Mutating an antibody Fv against phosphoribosyl-ATP pyrophosphatase

The target is phosphoribosyl-ATP pyrophosphatase from Pyrodictiaceae, an enzyme of histidine biosynthesis. The site is a mostly helical surface with a loop at one side.

Target sequence: MSTTLGFLDHLYKVVLDRIKNPRPGSYTATIAKQGLPFAVKKVLEESGELGIELLVGSRQRVVEEAADLLYHLLVALALKGVDVKDVAKELVKRHESRTR

Starting Fv: VH: EVQLVQSGAEVKKPGASVKVSCKASGYRFTKYYMHWVRQAPGQGLEWIGYIFLDLGQITYARKFQGRVTMTADTSTSTVYMELSSLRSEDTAVYYCARAFFLEVFVLEYWGQGTLVTVSS VL: DVQVTQSPSSLSASVGDRVTITCRSSQSLLDSSGYNGLSWYLHKPGKAPQLLIYEASTRASGVPDRFSGSGSGTDFTLTISSLQPEDFATYYCQQDFDGTITFGQGTKVEIK

The two are predicted to dock like this:
């Protein structure tokens, strides 16, 4: 599996599938069952924790907290029905409008 | 670095209880599933259950339901497993094991094991 | 509960040999995302178990590339391409598809 940010599209699709087809051993299904308010809470908590690691943590701890934040963001987006590709398209749009 | 350090060996009589501890360090304690697995002499690995503090989730294997209790102390980053009504077949090495990042059942880091001997 | 059965229960091999261990599940472990709920562990007496493979074929961090996992659904294989002295141990497969863990009976790999 690719280790690039293209992997995030793949991971988003896995997250969607685990929400739609839950099973008892799925972490994603377990988190999603708590609902959008819980997913939002996790995003906010992980953002704060990443902020702390960026200020005073090691490189590895920053990588771990950033990954945790990104994962929970994908869960929240999936629960809201927002495709991660649309987020990427918005970033591309903004970048292209500046490069004229 | 991730470390799981377990309490020392125990000798118990049938009918007693035992409480084994597992002190975690090197990671965000509440964000990972912690499991207990045992191995009786001459036998394979046997899963006991898990605890996950971020959701307050505890699950026990059906065989142990009613005899096992798992708890944790976040101030010391320590998980406990208590097994009651001990029998000779509960003699085993008991392991704590931490799940992989964002996984429930992929057991990445293991404690050194705690021998519990049940004899009359 | 989902059961997994390993074969063989033991084997004798020499350093440098290719070793193959199979794990068969009582039901498919393949989920709708294409992942198999199957892991492999190595266990030596007096030591803690060590994760080798998860999701049927993904090597855990730090595991040498002589270890590989394959298979899907009900039939899975752990392969050690060239056995090393440190590889003499008991190997366990583990399923987690049904929300519980079941380990195989173990396969003891002994020095010939």
């Amino acid at each position: 599996m690719s280790t690039t940010l293209g992997f995030l599209d793949h991971l988003y699709k896995v997250v969607l599938d685990r929400i739609k087809n839950p099973r008892p051993g799925s972490y994603t299904a377990t988190i999603a069952k708590q609902g959008l308010p819980f997913a939002v809470k996790k995003v906010l908590e992980e953002s704060g924790e990443l902020g702390i690691e960026l200020l005073v943590g090691s490189r590895q701890r920053v990588v771990e907290e950033a990954a945790d934040l990104l994962y929970h963001l994908l869960v929240a987006l999936a629960l809201k029905g927002v495709d991660v590709k649309d987020v990427a398209k918005e970033l591309v749009k903004r970048h292209e409008s500046r490069t004229r | 670095e991730v470390q799981l350090v377990q309490s020392g060996a125990e000798v118990k009589k049938p009918g007693a209880s035992v409480k084994v501890s597992c002190k975690a360090s090197g990671y965000r304690f509440t964000k990972y599933y912690m499991h207990w697995v045992r191995q009786a002499p001459g036998q394979g690995l046997e899963w006991i259950g898990y605890i996950f503090l971020d959701l307050g989730q505890i699950t026990y294997a059906r065989k142990f339901q009613g005899r096992v209790t798992m708890t944790a102390d976040t101030s010391t980053s320590t998980v406990y497993m208590e097994l009651s009504s001990l029998r000779s077949e509960d003699t085993a090495v008991y392991y704590c094991a931490r799940a992989f990042f964002l996984e429930v059942f992929v057991l990445e880091y293991w404690g050194q094991g705690t021998l519990v001997t049940v004899s009359s | 509960d989902v059961q997994v059965t390993q074969s063989p229960s033991s084997l004798s091999a020499s350093v440098g040999d290719r070793v193959t261990i199979t794990c068969r599940s009582s039901q498919s472990l393949l989920d709708s995302s294409g992942y198999n709920g199957l892991s492999w562990y190595l266990h030596k007496p007096g030591k803690a178990p060590q994760l080798l493979i998860y999701e049927a074929s993904t090597r855990a961090s730090g595991v040498p590339d002589r270890f590989s996992g394959s298979g899907s659904g009900t039939d899975f294989t752990l392969t050690i391409s060239s056995l090393q002295p440190e590889d003499f141990a008991t190997y366990y497969c583990q399923q987690d598809f049904d929300g519980t863990i079941t380990f195989g009976q173990g396969t003891k790999v002994e020095i010939k």

The loop carries N21, R23, P24 and G25, flanked by D17 and R18 on one side and Y27 on the other. The helices also offer aromatic surfaces at F38 and Y71, and an acidic patch of E45, E46, E49, E65 and D68 beside K42.

Binder residues are marked HC or LC for the heavy or light chain, and unmarked residues belong to the target. Numbering runs sequentially along each chain rather than by an antibody scheme. All structures and binding outcomes here are predictions, with no affinity measurements behind them. Each step is compared with the working design, the best so far, which is initially the starting Fv.

The first step combines HC F105Y and LC F97N, replacing phenylalanines that rest against G25 and R23 respectively. The variant is expected to be a much weaker binder. It cannot be placed reliably on the target. Added polarity beside the loop may be unfavorable, but the two effects cannot be separated.

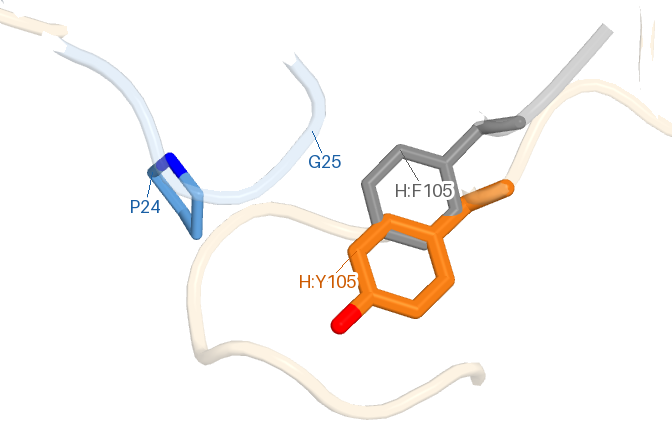
HC F105Y is shown near P24 and G25, with the old side chain gray, the new one orange and target residues blue. Each close-up shows one of several predicted models, with close polar atoms joined by dashes; some don't hold up in repeat predictions, and the text doesn't count them.

Next come HC F52D and LC S33A. The phenylalanine lies against Y27, while the serine touches D17 and shares a backbone hydrogen bond with it. Predicted binding is about the same, and neither mutation is kept. The alanine preserves both D17 interactions, so the hydroxyl seems dispensable here. The aspartate finds no lasting partner, but HC D54 and HC L55 now reach Y27.

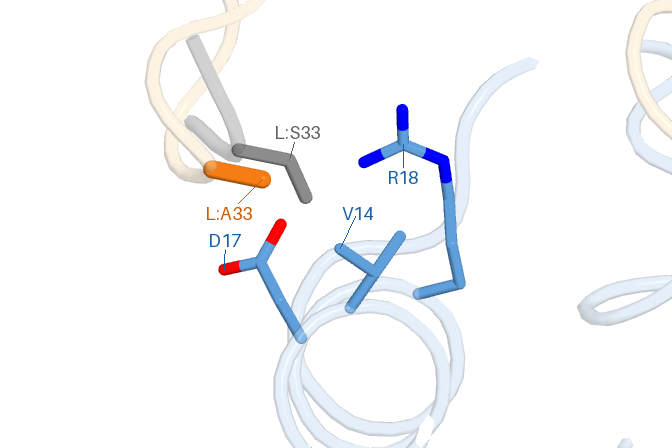
LC S33A is shown with V14, D17 and R18.

HC F52D alone takes the same ring away from Y27. This is expected to be an equally good binder, roughly speaking, and the working design stays. The aspartate only grazes Y27, but again HC D54 hydrogen-bonds to that tyrosine and HC L55 leans on it, while HC Y33 bonds to the G25 backbone. These neighbors probably compensate for the missing ring.

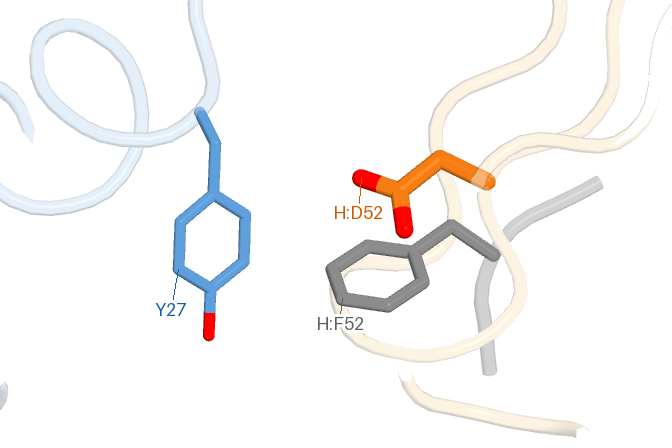
HC F52D is shown beside Y27.

HC R28F replaces an arginine that forms salt bridges with E49 and E65, although it also sits near the positive R61. A weaker binder is expected. No dependable pose emerges, but an uncharged ring cannot pair with carboxylates, and that loss likely outweighs any relief from repulsion.

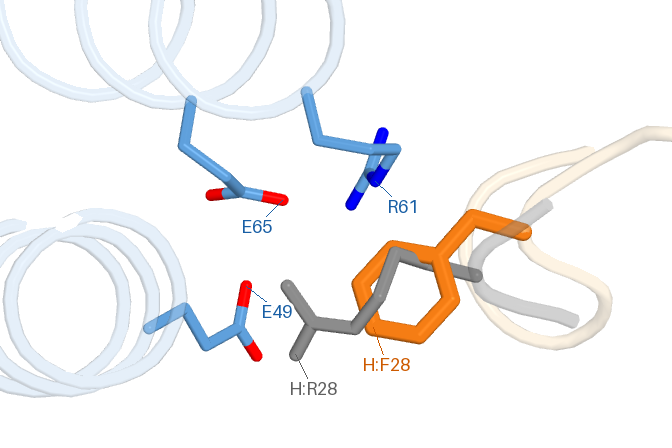
HC R28F is shown with E49, R61 and E65.

The following step changes that salt-bridging arginine by HC R28K and adds LC S32I, at a serine hydrogen-bonded to D17 and N21. The pair is expected to make a much weaker binder. Its placement is uncertain. Lysine keeps the charge but has less reach, and isoleucine lacks a hydroxyl, so either could be responsible.

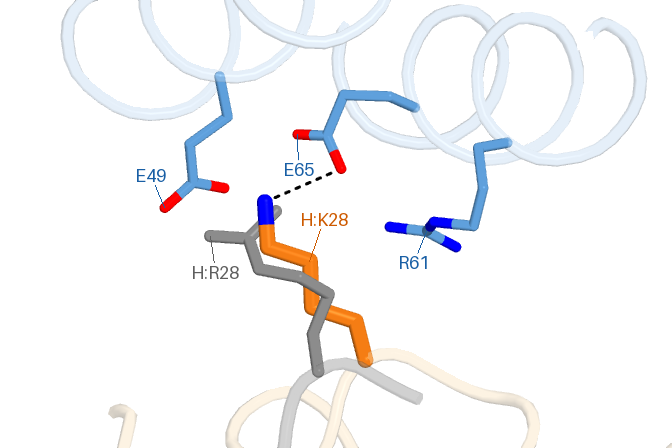
HC R28K is shown near E49, R61 and E65.

HC Y33F and HC L55I alter a tyrosine lying on Y27 and a leucine set against Q34 and F38. Expected binding is essentially unchanged, and the pair is not carried forward. Both replacements keep those partners, which suggests that nonpolar bulk matters more here than the hydroxyl or the exact branching.

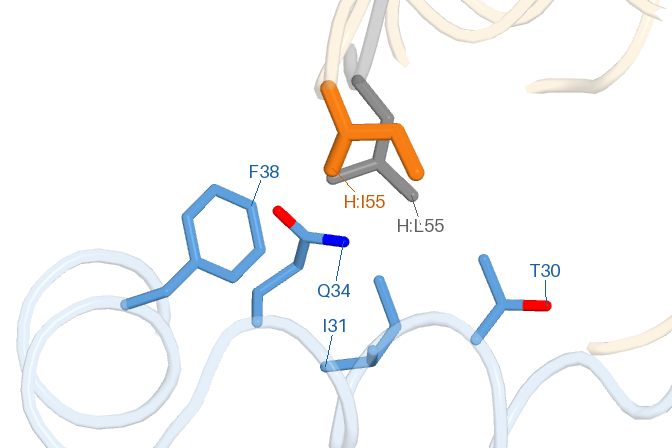
HC L55I is shown among T30, I31, Q34 and F38.

LC S32D and LC S33D replace the two serines at D17, the first of which also bonds to N21. The result is expected to be a far weaker binder. There is no trustworthy pose to inspect, but two new carboxylates next to D17 would plausibly repel it.

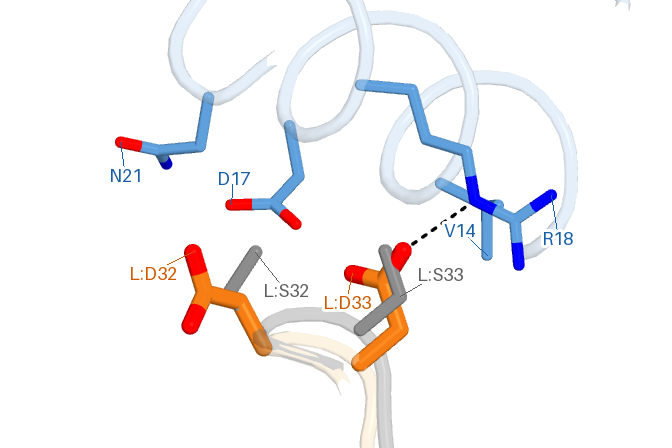
LC S32D and LC S33D are shown with V14, D17, R18 and N21.

HC Y33F, at the Y27 contact, now comes with LC D31N, at an aspartate salt-bridged to R23. A much weaker binder is expected, and the complex is poorly defined. Since HC Y33F is tolerated in its earlier pairing, suspicion falls on the lost charge opposite R23, though LC D31N is not tested alone.

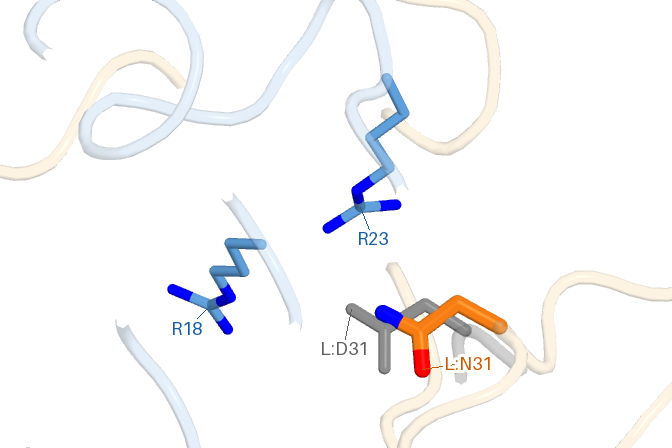
LC D31N is laid onto the earlier design's pose, beside R18 and R23.

LC F97L changes the phenylalanine that rests on R23. This variant is expected to be a much stronger binder and becomes the working design. The leucine itself merely brushes P24, and the gains appear in heavy-chain CDR3. HC F101 picks up Y27 and H72, and HC L102 forms a main-chain hydrogen bond with the Y27 backbone, while HC Y33 leaves Y27. A smaller, still nonpolar side chain may let that CDR settle more closely against the target.

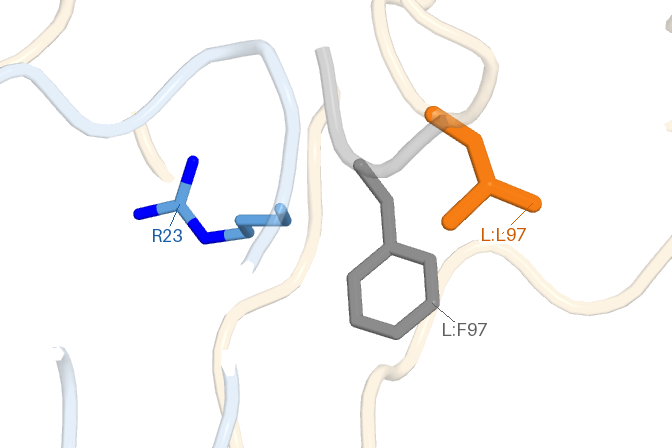
LC F97L is shown beside R23.

On this background, HC V104I and HC F105R change two loop contacts. The valine touches G25 and Y27 and pairs backbone to backbone with G25, and the phenylalanine covers P24 and G25. Together they are expected to give a much weaker binder. The isoleucine meets G25 and S26 without the hydrogen bond, and the arginine lands near R23. Both lost backbone pairing and charge repulsion could contribute.

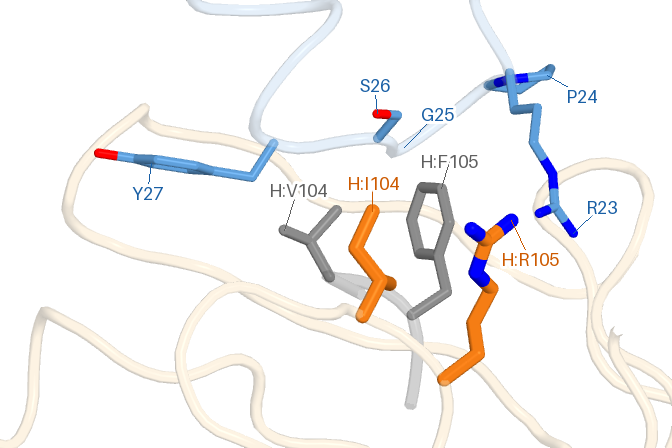
HC V104I and HC F105R are shown along R23 through Y27.

HC L55H and HC L102H replace the leucine on Q34 and F38 and the leucine on Y27 and Y71. The expectation is a far weaker binder. No reliable pose is found. Polar imidazoles are probably poor substitutes on these largely aromatic surfaces, but which position suffers more is unknown.

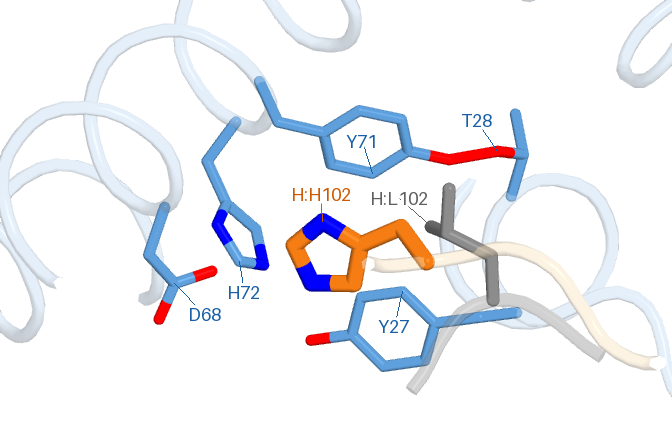
HC L102H is shown with Y27, T28, D68, Y71 and H72.

LC S33A returns alone, at a serine that now only skims D17, R18 and N21. It is expected to be a weaker binder. The alanine contacts D17 and makes a backbone hydrogen bond there, but HC F101 loses Y27 and H72. The mutation looks neutral before those aromatic contacts exist, so it may favor an older seating of the Fv that now carries a cost.

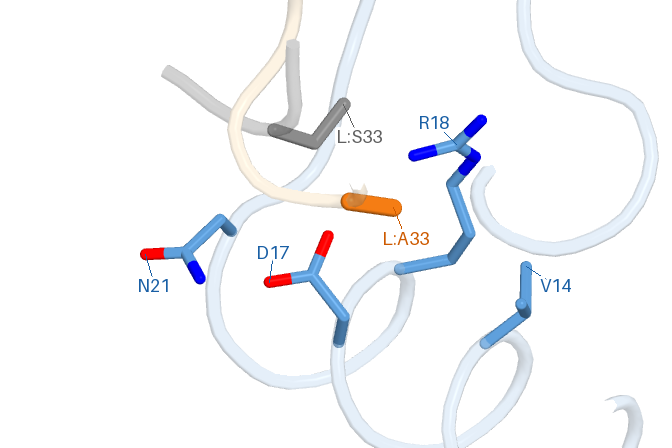
LC S33A is shown near V14, D17, R18 and N21.

HC K31N and LC D98T replace a lysine salt-bridged to E46, E65 and D68 and an aspartate at the edge of P24. The variant is expected to be a stronger binder, and both mutations join the working design. The asparagine hydrogen-bonds to K42 and E46, HC D54 closes against K42, and the threonine remains marginal at P24. A neutral amide may suit this meeting of opposite charges, although removing the light-chain charge could also matter.

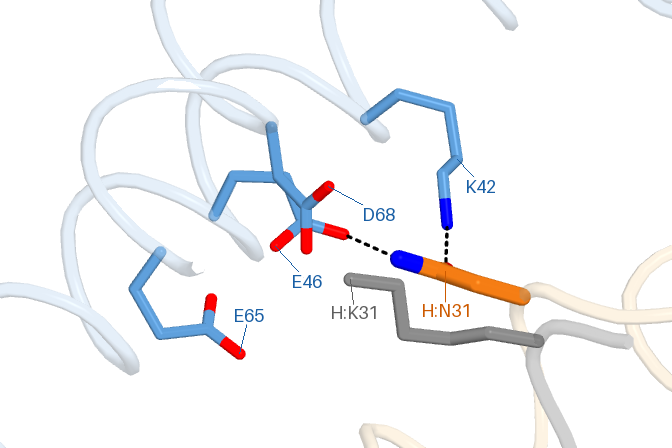
HC K31N is shown with K42, E46, E65 and D68.

HC V104P and LC N36Q change the valine bonded to the G25 backbone and an asparagine with no persistent target contact. A much weaker binder is expected. The pose is unresolved, but proline lacks an amide hydrogen and restricts the main chain, so it could disrupt the pairing with G25.

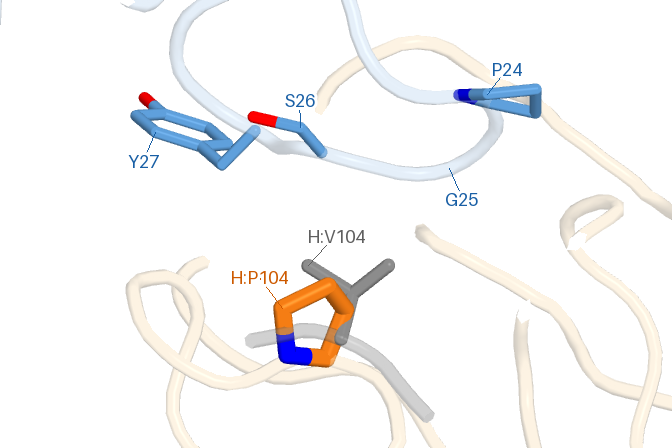
HC V104P is shown beside P24, G25, S26 and Y27.

HC N31K reverts the asparagine bonded to K42 and E46, while HC F52N removes a ring now touching Y27 and I31. This is expected to be a far weaker binder. The lysine pairs with E46 and E49 but sits near the positive K42, and HC N52 makes no stable contact. Repulsion and lost packing may both count, though the earlier tolerance of HC F52D cautions against blaming the ring alone.

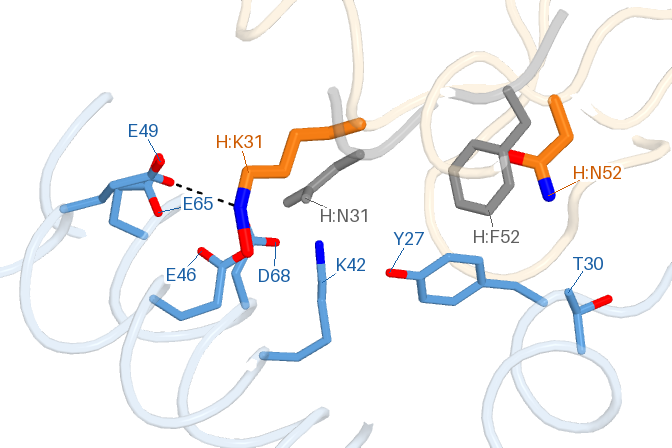
HC N31K and HC F52N are shown with target residues including Y27, K42, E46 and E49.

HC V104P by itself again replaces the valine on G25 and Y27. It is expected to be a much weaker binder, once more without a settled pose. Proline is therefore sufficient for a large loss without LC N36Q, consistent with a need for the backbone pairing.

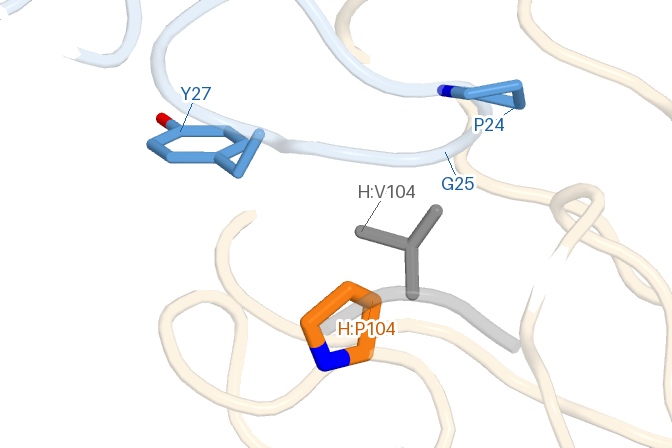
HC V104P is shown near P24, G25 and Y27.

HC Y33A and LC G99P alter residues in only glancing contact with T30 and P24 respectively. A far weaker binder is expected. The proline sits against P24, the alanine has no lasting partner, and HC L55 shifts from Q34 to Y27 and T30. These contacts do not explain so large a loss, and the cause may lie in the shape of the antibody's own loops.

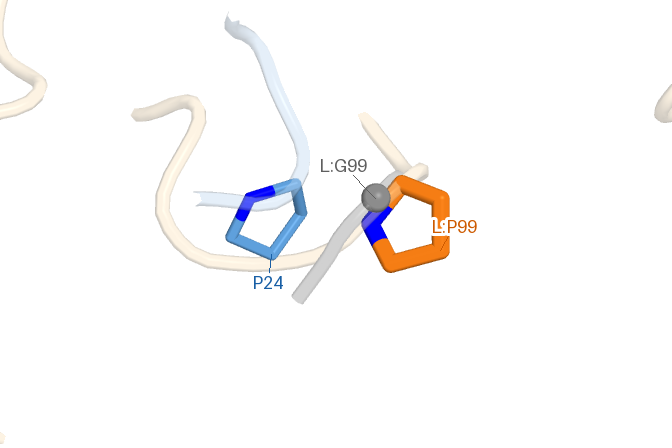
LC G99P is shown beside P24.

The best design overall carries HC K31N, LC F97L and LC D98T. It is expected to be a much stronger binder than the starting Fv, although its interface is modelled with only moderate confidence.

Final Fv: VH: EVQLVQSGAEVKKPGASVKVSCKASGYRFTNYYMHWVRQAPGQGLEWIGYIFLDLGQITYARKFQGRVTMTADTSTSTVYMELSSLRSEDTAVYYCARAFFLEVFVLEYWGQGTLVTVSS VL: DVQVTQSPSSLSASVGDRVTITCRSSQSLLDSSGYNGLSWYLHKPGKAPQLLIYEASTRASGVPDRFSGSGSGTDFTLTISSLQPEDFATYYCQQDLTGTITFGQGTKVEIK

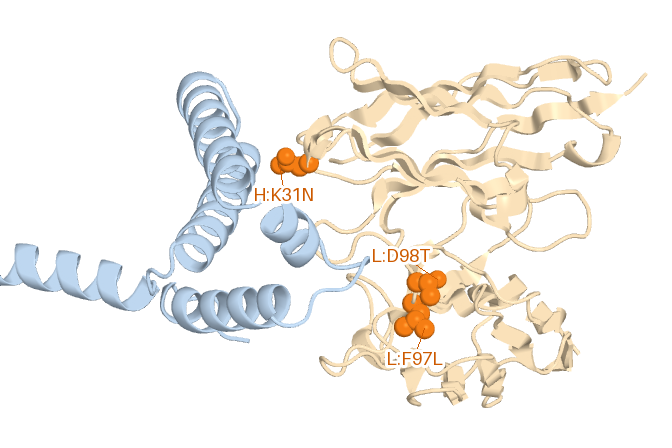
The whole complex is shown with the target pale blue, the binder pale orange and the side chains that differ from the start as orange spheres.

The predictions favor a heavy-chain CDR3 that pairs its backbone with the target's, HC L102 with Y27 and HC V104 with G25. Nonpolar side chains surround this pairing, with HC F101 on Y27, Y71 and H72, HC F105 on P24 and G25, and leucine or isoleucine at HC 55 against F38. Leucine in place of phenylalanine at LC 97 is the one gain traced to a single mutation.

At the polar edges, the favored design has HC R28 facing the acidic patch, a neutral amide at HC 31 between K42 and E46, and the acids LC D31 and HC E103 at R23, with serines at LC 32 and LC 33. The predictions argue directly against proline at HC 104, phenylalanine at HC 28 and, once LC L97 is present, alanine at LC 33. Less directly, through paired mutations, they discourage acids beside D17, positive charge beside R23 and histidines in place of the packing leucines.